# Editing a minibinder against a HicB family antitoxin

Target sequence: MQPYLIEMLWSAEDNAYLCIAPDLPGCSAVGDTPVEAVREMQDAMTAWLEACVAMGREQPQPIAQFRRVA

Starting binder sequence: SIVEEYKVLEMLIKAMLTLSEEGAKVMIEHFIEMLDMVLEYTEDPKLEKLREALEKFKKSEKDSEEQEEAFKELKKKLSEVLEEVEEFLKNN

This is the structural model for those sequences.
Amino acid sequence: MQPYLIEMLWSAEDNAYLCIAPDLPGCSAVGDTPVEAVREMQDAMTAWLEACVAMGREQPQPIAQFRRVA
Amino acid sequence: SIVEEYKVLEMLIKAMLTLSEEGAKVMIEHFIEMLDMVLEYTEDPKLEKLREALEKFKKSEKDSEEQEEAFKELKKKLSEVLEEVEEFLKNN
């Protein structure tokens, strides 16, 4: 699996951590703790990439971390 | 096949159904992008209406009555599409 950027955010209204992967549209996870959210995100990324292969799509390039300006 | 894509869509819908307006706003653009990928392969009126509900919620102003109404409608459309997706996955 190529390394994809994972963005994690705290949501006070949800009392939970939210993860998205900007290079993988629709690949998201929710967890009550940071560790749980990452675990759920790894499962979501696996499922997303399996669907990518099943549809015959080329896996996205992991470019999101390079578009950020420090 | 599209079956695996529907599995990803199911996961995302279930997550969205658990979220507050704040959490949903975090994922909204990402969801629209995923839905557009699915719509390349199907002309499903319920998916089209879900996309419309997502756009309305995305455009609504934070902490407004408009956002609250759009979120309510979004949740309704998410539930309707979830039923369809789960039925599809059960039969395929």

The target is a HicB family antitoxin from a type II toxin-antitoxin system of Gammaproteobacteria, possibly a single domain of it. The binder is a 92-residue minibinder.

The site on the target combines strands (including Leu9, Leu18, Ile20 and Ser28 to Val30) with a helical surface running from Glu40 past Trp48 to Met55. Target loops contribute the acidic pair Glu13 and Asp14, the stretch around Pro25 and Gly26, and Arg57.

All structures and binding outcomes here come from computed models of the complex, and none is measured. Each mutant carries an edit to the binder and is compared with the best design so far, called the reference.

## 1. E33M

Q: The starting design has no reliable placement on the target, so its contacts are unknown. What happens when binder Glu33, in helix 2, becomes a nonpolar methionine?

A: The mutant scores below the reference. Its placement is also uncertain, so no contact explains the drop.

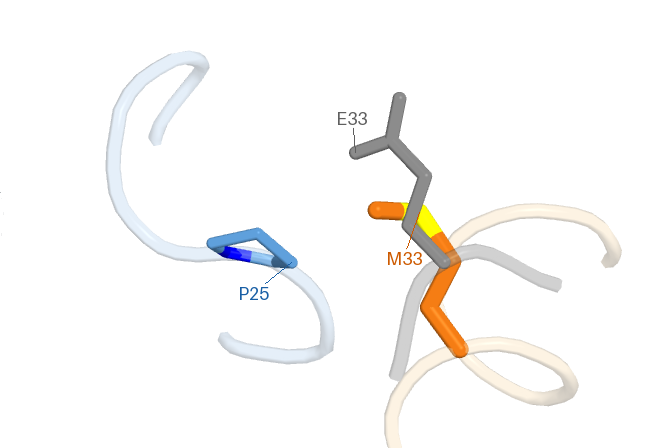
E33M is shown near target Pro25, with the old side chain gray, the new one orange and target residues blue. Only one of the repeated predictions is pictured each time, with dashes for its possible hydrogen bonds; the description keeps to bonds found in a majority of the models.

## 2. L19R

Q: Binder Leu19 lies in a loop and has no contacts we can yet trust. How does a long, positively charged arginine fare there?

A: The predicted effect is negative. The complex remains unsettled, and we cannot tell whether charge or size is responsible.

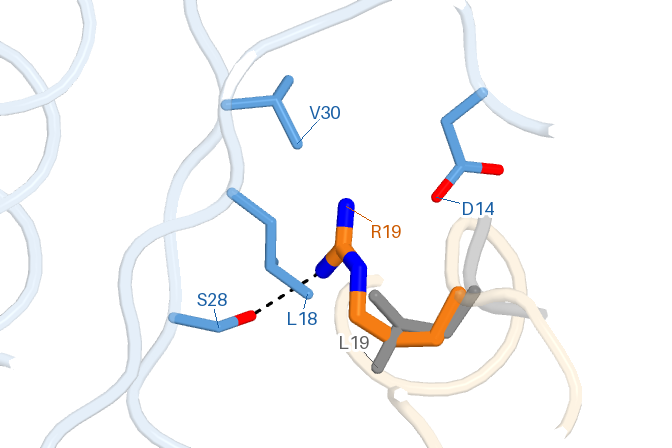
L19R is shown with target Asp14, Leu18, Ser28 and Val30, with the old binder laid onto the new pose.

## 3. I2V

Q: Binder Ile2, in helix 1, likewise has no dependable contacts so far. What comes of shortening it by one carbon to valine?

A: This mutant is predicted to bind worse. It finds no clear position on the target, which leaves the cause open.

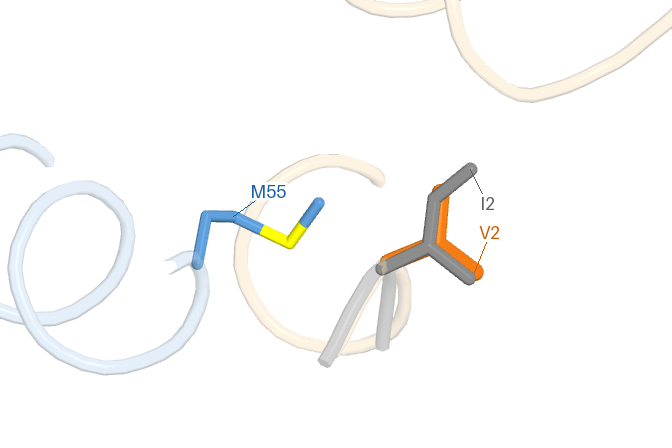
I2V is shown beside target Met55.

## 4. E22K

Q: Binder Glu22 sits early in helix 2, its partners still undefined. What does reversing its charge with lysine do?

A: It scores below the starting design, which remains the reference. Again the model is too uncertain to supply a reason.

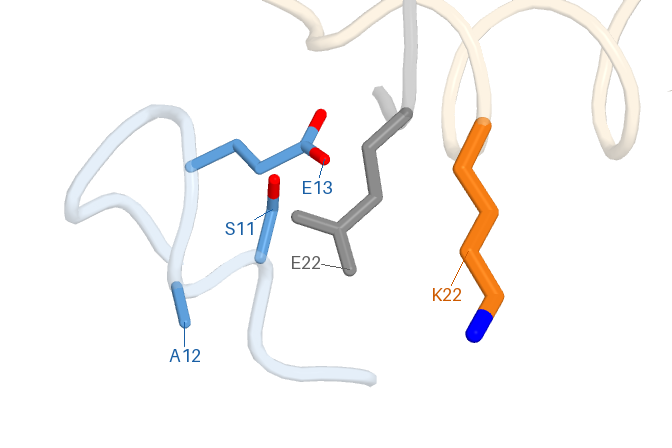
E22K appears with target Ser11, Ala12 and Glu13.

## 5. M11R

Q: Binder Met11, in helix 1, also lacks established contacts. What if this nonpolar side chain becomes arginine?

A: The mutant is predicted to bind better, and M11R is carried forward in the new reference. The binder now has a well-defined position, with Arg11 forming a salt bridge to target Glu40 and resting against target Ala44. Arginine offers a charged tip on a nonpolar stem, which probably suits these neighbours and helps fix helix 1 in place.

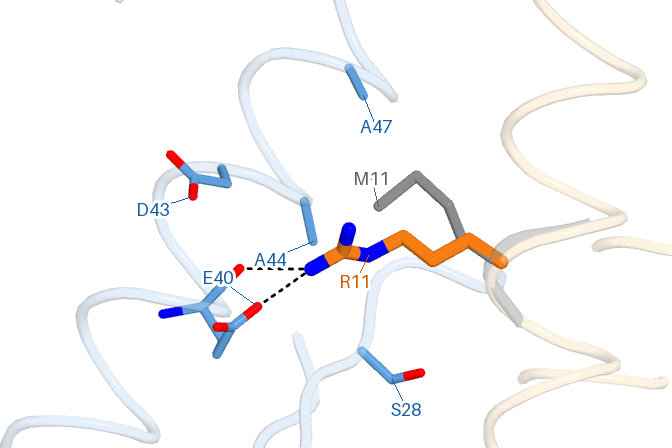
M11R is shown among target Ser28, Glu40, Asp43, Ala44 and Ala47.

## 6. I2Y

Q: In the new reference, binder Ile2 lies against target Met55. How does an aromatic tyrosine do at this end of helix 1?

A: It scores far below the reference, and the binder loses its defined position. The ring may be too bulky beside Met55. Valine also did worse, though in the starting design, so isoleucine may be close to the preferred size.

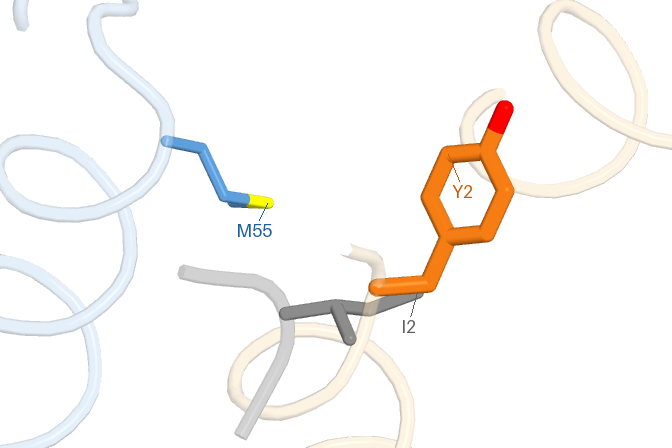
I2Y appears next to target Met55.

## 7. H30Y

Q: Binder His30, in helix 2, touches target Ile20, Pro22 and Leu24 to Gly26, and hydrogen bonds to the backbone of target Ala21, Leu24 and Gly26. What follows if it becomes tyrosine?

A: The predicted effect is strongly negative, and no dependable complex emerges. A likely reading is that the longer side chain cannot fit against this target loop, where the two backbones come close enough to hydrogen bond.

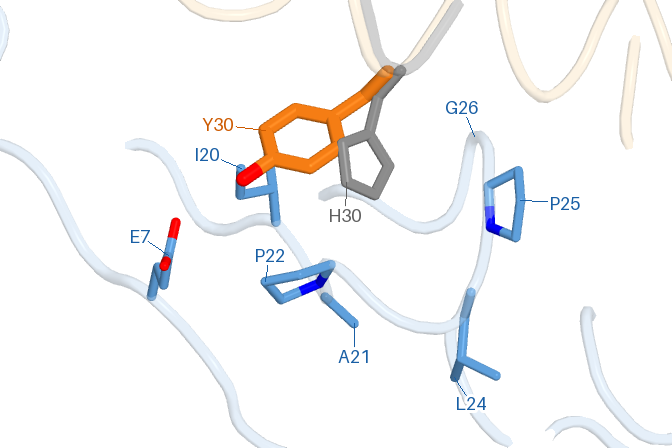
H30Y is overlaid on the earlier pose, with target residues including Ile20, Pro22, Pro25 and Gly26.

## 8. M34W

Q: One turn along helix 2, binder Met34 rests on target Pro25 and Gly26. What does tryptophan do in its place?

A: The mutant is predicted to bind far worse, and its placement becomes uncertain. Methionine can bend to follow a surface, whereas the broad, rigid ring system of tryptophan probably cannot settle against this loop.

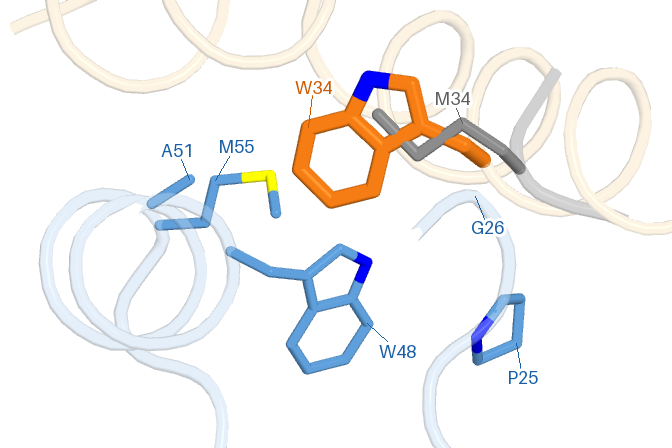
M34W is shown with target Pro25, Gly26, Trp48, Ala51 and Met55.

## 9. E22N

Q: Binder Glu22 hydrogen bonds to target Ser11 and the backbone of Ala12 and Glu13, but sits near the like charges of target Glu13 and Asp14. How does a shorter, neutral asparagine compare?

A: It scores about level with the reference and is not kept. Asn22 hydrogen bonds to target Glu13 but gives up the other contacts. Binder Leu19 gains contact with target Asp14, while binder Gly23 loses its backbone hydrogen bond to that residue. Reduced repulsion may roughly offset the lost bonds.

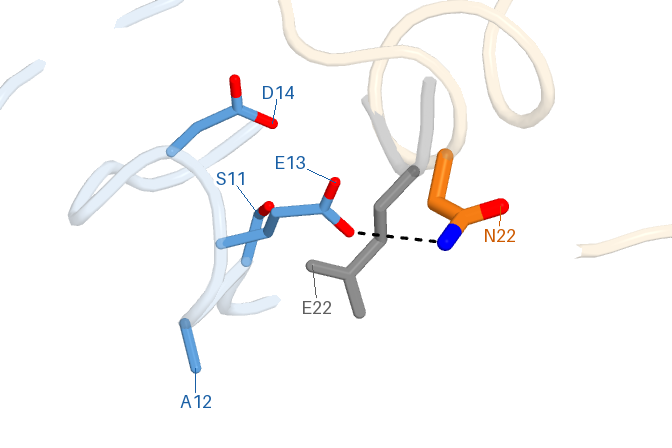
E22N appears beside target Ser11, Ala12, Glu13 and Asp14.

## 10. S1Q

Q: Binder Ser1, at the tip of the chain, shares a backbone-to-backbone hydrogen bond with target Ala54. What does a longer glutamine change?

A: The predicted effect is about neutral, and serine stays. Gln1 leans on Ala54, but the hydrogen bond is gone, so one modest contact seems to replace another.

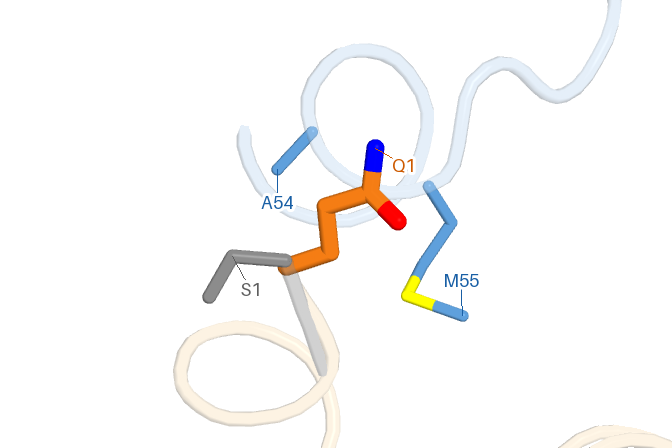
S1Q is shown with target Ala54 and Met55.

## 11. H30S

Q: Binder His30 spreads its contacts over target Ile20 and the loop through Gly26. What happens when it becomes a small, polar serine?

A: The mutant scores above the reference and replaces it, so H30S joins M11R. Ser30 keeps the backbone-to-backbone hydrogen bond with target Gly26 and also bonds to that backbone through its side chain, while the other histidine contacts disappear. Taken with the tyrosine result, this suggests a cramped spot where a small residue sits more comfortably. More contacts need not mean a better fit.

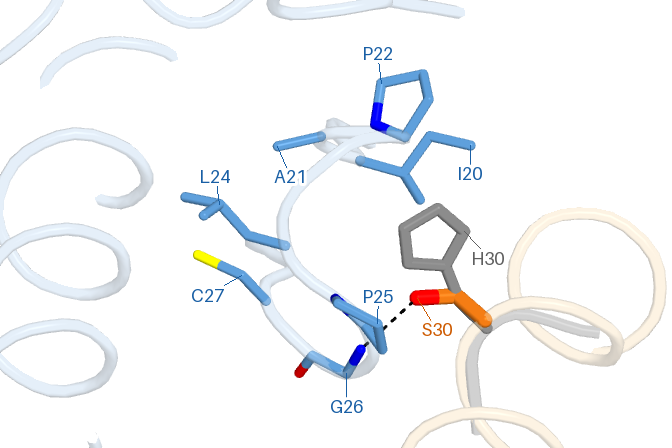
H30S is shown along the target stretch from Ile20 to Cys27.

## 12. L12E

Q: Binder Leu12, in helix 1, lies against target Gly26. How does a negatively charged glutamate fare there?

A: It is predicted to bind worse. Glu12 still touches Gly26 and adds a hydrogen bond to target Ser28, and binder Met27 gains contact with target Ile20. The cost of partly burying a charge with no positive partner probably outweighs these gains.

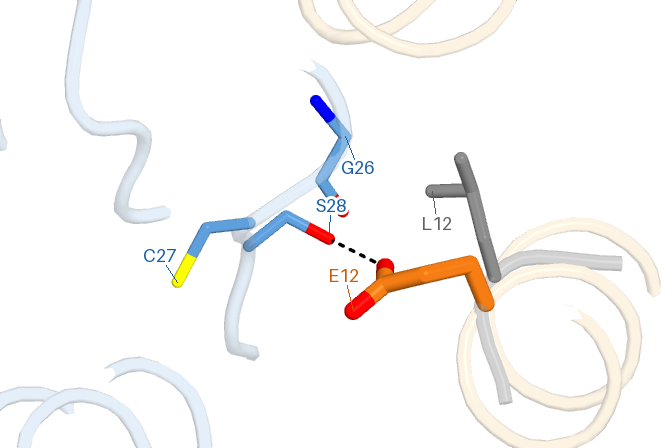
L12E appears with target Gly26, Cys27 and Ser28.

## 13. E5Q

Q: Binder Glu5, in helix 1, touches target Met55 and forms a salt bridge with target Arg57. What if glutamine keeps the shape but removes the charge?

A: Predicted binding is essentially unchanged, and the reference stands. Gln5 still touches Met55 and now hydrogen bonds to Arg57, while binder Met37 loses its backbone hydrogen bond to Arg57. A neutral polar partner appears to be enough here.

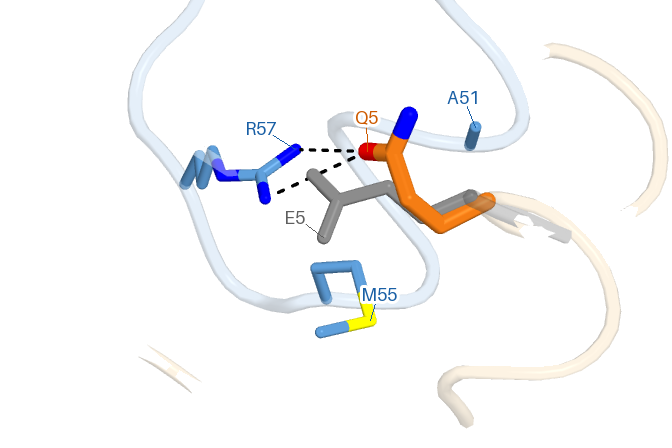
E5Q is shown near target Ala51, Met55 and Arg57.

## 14. E21R

Q: Binder Glu21, at the start of helix 2, only grazes target Glu13. What does switching it to a positive arginine do?

A: The mutant scores far below the reference and can no longer be placed reliably. So slight a contact does not explain so large a loss. One possibility is that glutamate stabilizes the start of the helix, where negative charges are generally favorable.

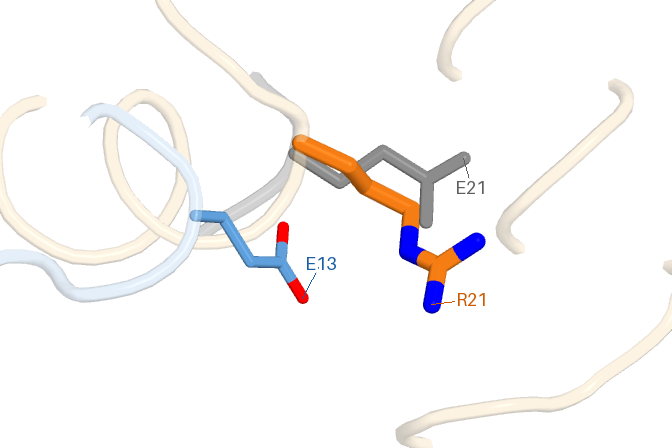
E21R is overlaid on the earlier pose beside target Glu13.

## 15. A15I

Q: Binder Ala15, in helix 1, makes no consistent contact with the target. What comes of a larger, branched isoleucine?

A: The predicted effect is positive, and A15I enters the reference alongside M11R and H30S. Ile15 just reaches target Ser28, Ala29 and Val30. It may fill a gap over this strand or steady the binder itself, but such light contacts leave the reason uncertain.

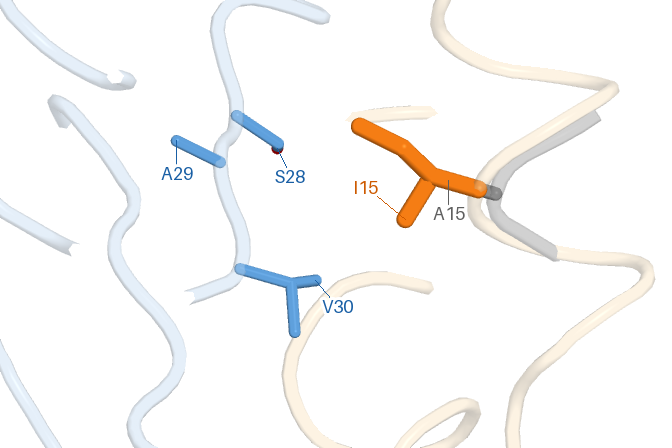
A15I appears with target Ser28, Ala29 and Val30.

## 16. M34R

Q: Binder Met34 still covers target Pro25 and Gly26. How does arginine, also flexible but longer and charged, compare?

A: The mutant is predicted to bind much worse, with no trustworthy arrangement of the complex. Proline and glycine offer no opposite charge to pair with. Since tryptophan also fared badly, the position seems to need a side chain that is both nonpolar and moderate in size.

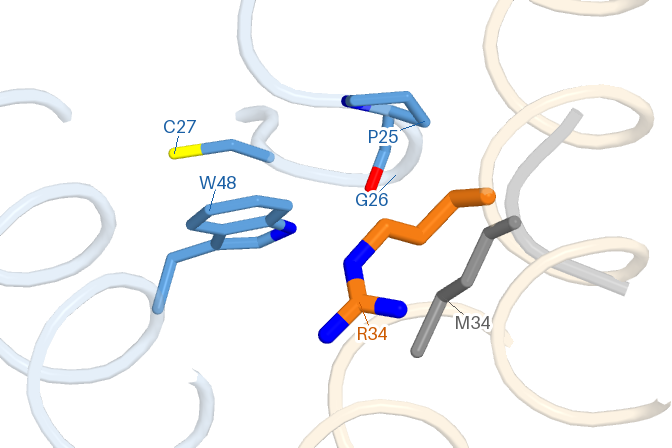
M34R is overlaid on the earlier pose with target Pro25, Gly26, Cys27 and Trp48.

## 17. I28V

Q: Binder Ile28, in helix 2, has no lasting contact with the target. What happens when it is trimmed to valine?

A: The two designs score about the same, and isoleucine is retained. Val28 also stays clear of the target, and the binder presumably tolerates losing one carbon here.

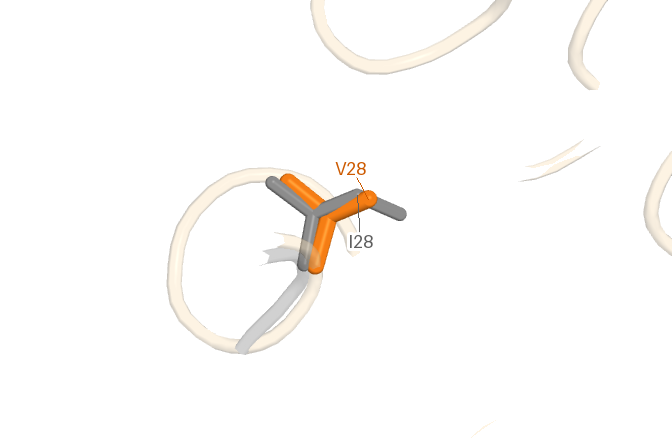
I28V is shown with no target residue close enough to draw.

## 18. E33K

Q: Binder Glu33 now sits against target Pro25. What is the effect of reversing its charge with lysine?

A: Predicted binding hardly moves, so the reference is unchanged. Lys33 touches Pro25 as well, which suggests that the contact uses the carbon stem both residues share. Methionine has such a stem too, but its poorer result came in a design with no defined interface and remains unexplained.

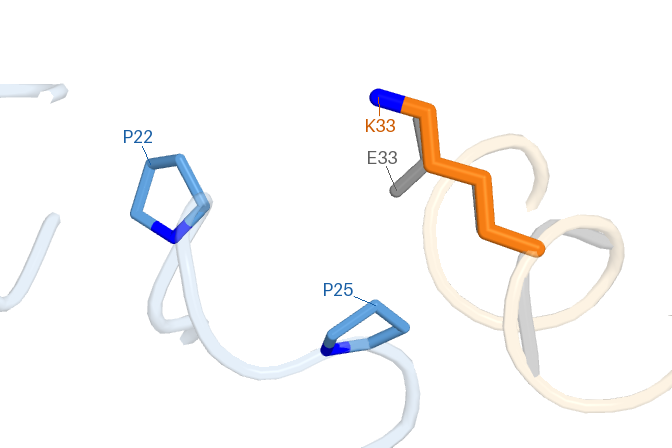
E33K appears near target Pro22 and Pro25.

## 19. L19Y

Q: From its loop, binder Leu19 brushes target Asp14, Leu18 and Val30. What does a tyrosine ring do there?

A: The predicted effect is large and negative, and the binder's position becomes unclear. There may be less room here than the light contacts imply. That would fit the earlier loss with arginine, which is also larger and more polar than leucine.

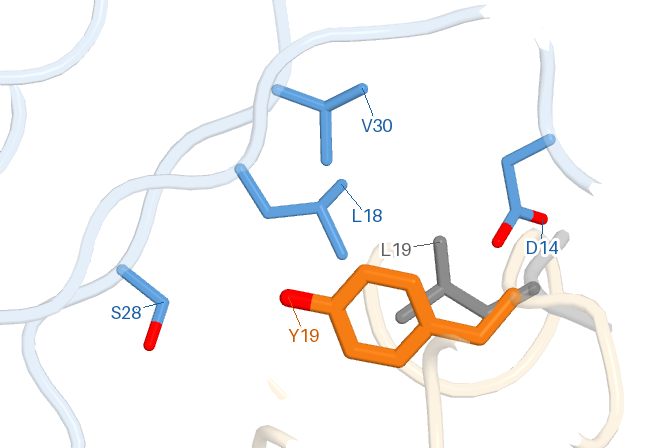
L19Y is overlaid on the earlier pose with target Asp14, Leu18, Ser28 and Val30.

## The final design and what the target wants

The best design carries M11R, A15I and H30S. It scores far above the starting design, and its interface is predicted with confidence.

Final binder sequence: SIVEEYKVLERLIKIMLTLSEEGAKVMIESFIEMLDMVLEYTEDPKLEKLREALEKFKKSEKDSEEQEEAFKELKKKLSEVLEEVEEFLKNN

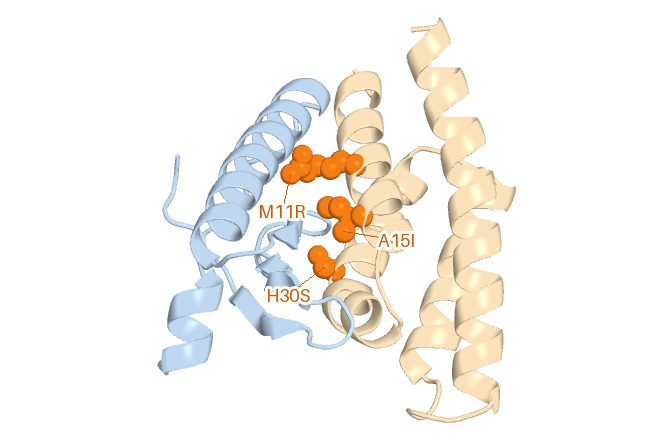
The whole final complex is shown with the target pale blue, the binder pale orange and the side chains that differ from the start as orange spheres.

On binder helix 1, the predictions favor arginine at position 11 to pair with target Glu40, accompanied by nonpolar side chains: Ile2 on target Met55, Val8 on target Trp48, Leu12 on target Gly26, and Ile15 near the target strand at Ser28 to Val30. Binder position 5 can meet target Arg57 with either glutamate or glutamine.

On helix 2, they favor a close fit around target Pro25 and Gly26, with a small hydrogen-bonding serine at position 30 and a flexible, nonpolar methionine at 34. Binder Ser20, Glu22 and the Gly23 backbone hydrogen bond to the target's acidic loop, and asparagine serves about as well at 22. In the model, binder Val26 and Met27 cover target Leu18, and binder Met37, Glu40 and Tyr41 gather around target Arg57, though no mutant tests these five positions.

The predictions disfavor larger aromatic rings at binder positions 2, 19, 30 and 34, and new charges at 12, 19 and 34. They also disfavor the positive residues tried at 21 and 22, despite the acidic target loop nearby. Positions 1 and 28 tolerate the edits tried, and 33 accepts either charge. Overall, the models favor side chains sized to the available space, with a new charge placed where it can form a direct salt bridge.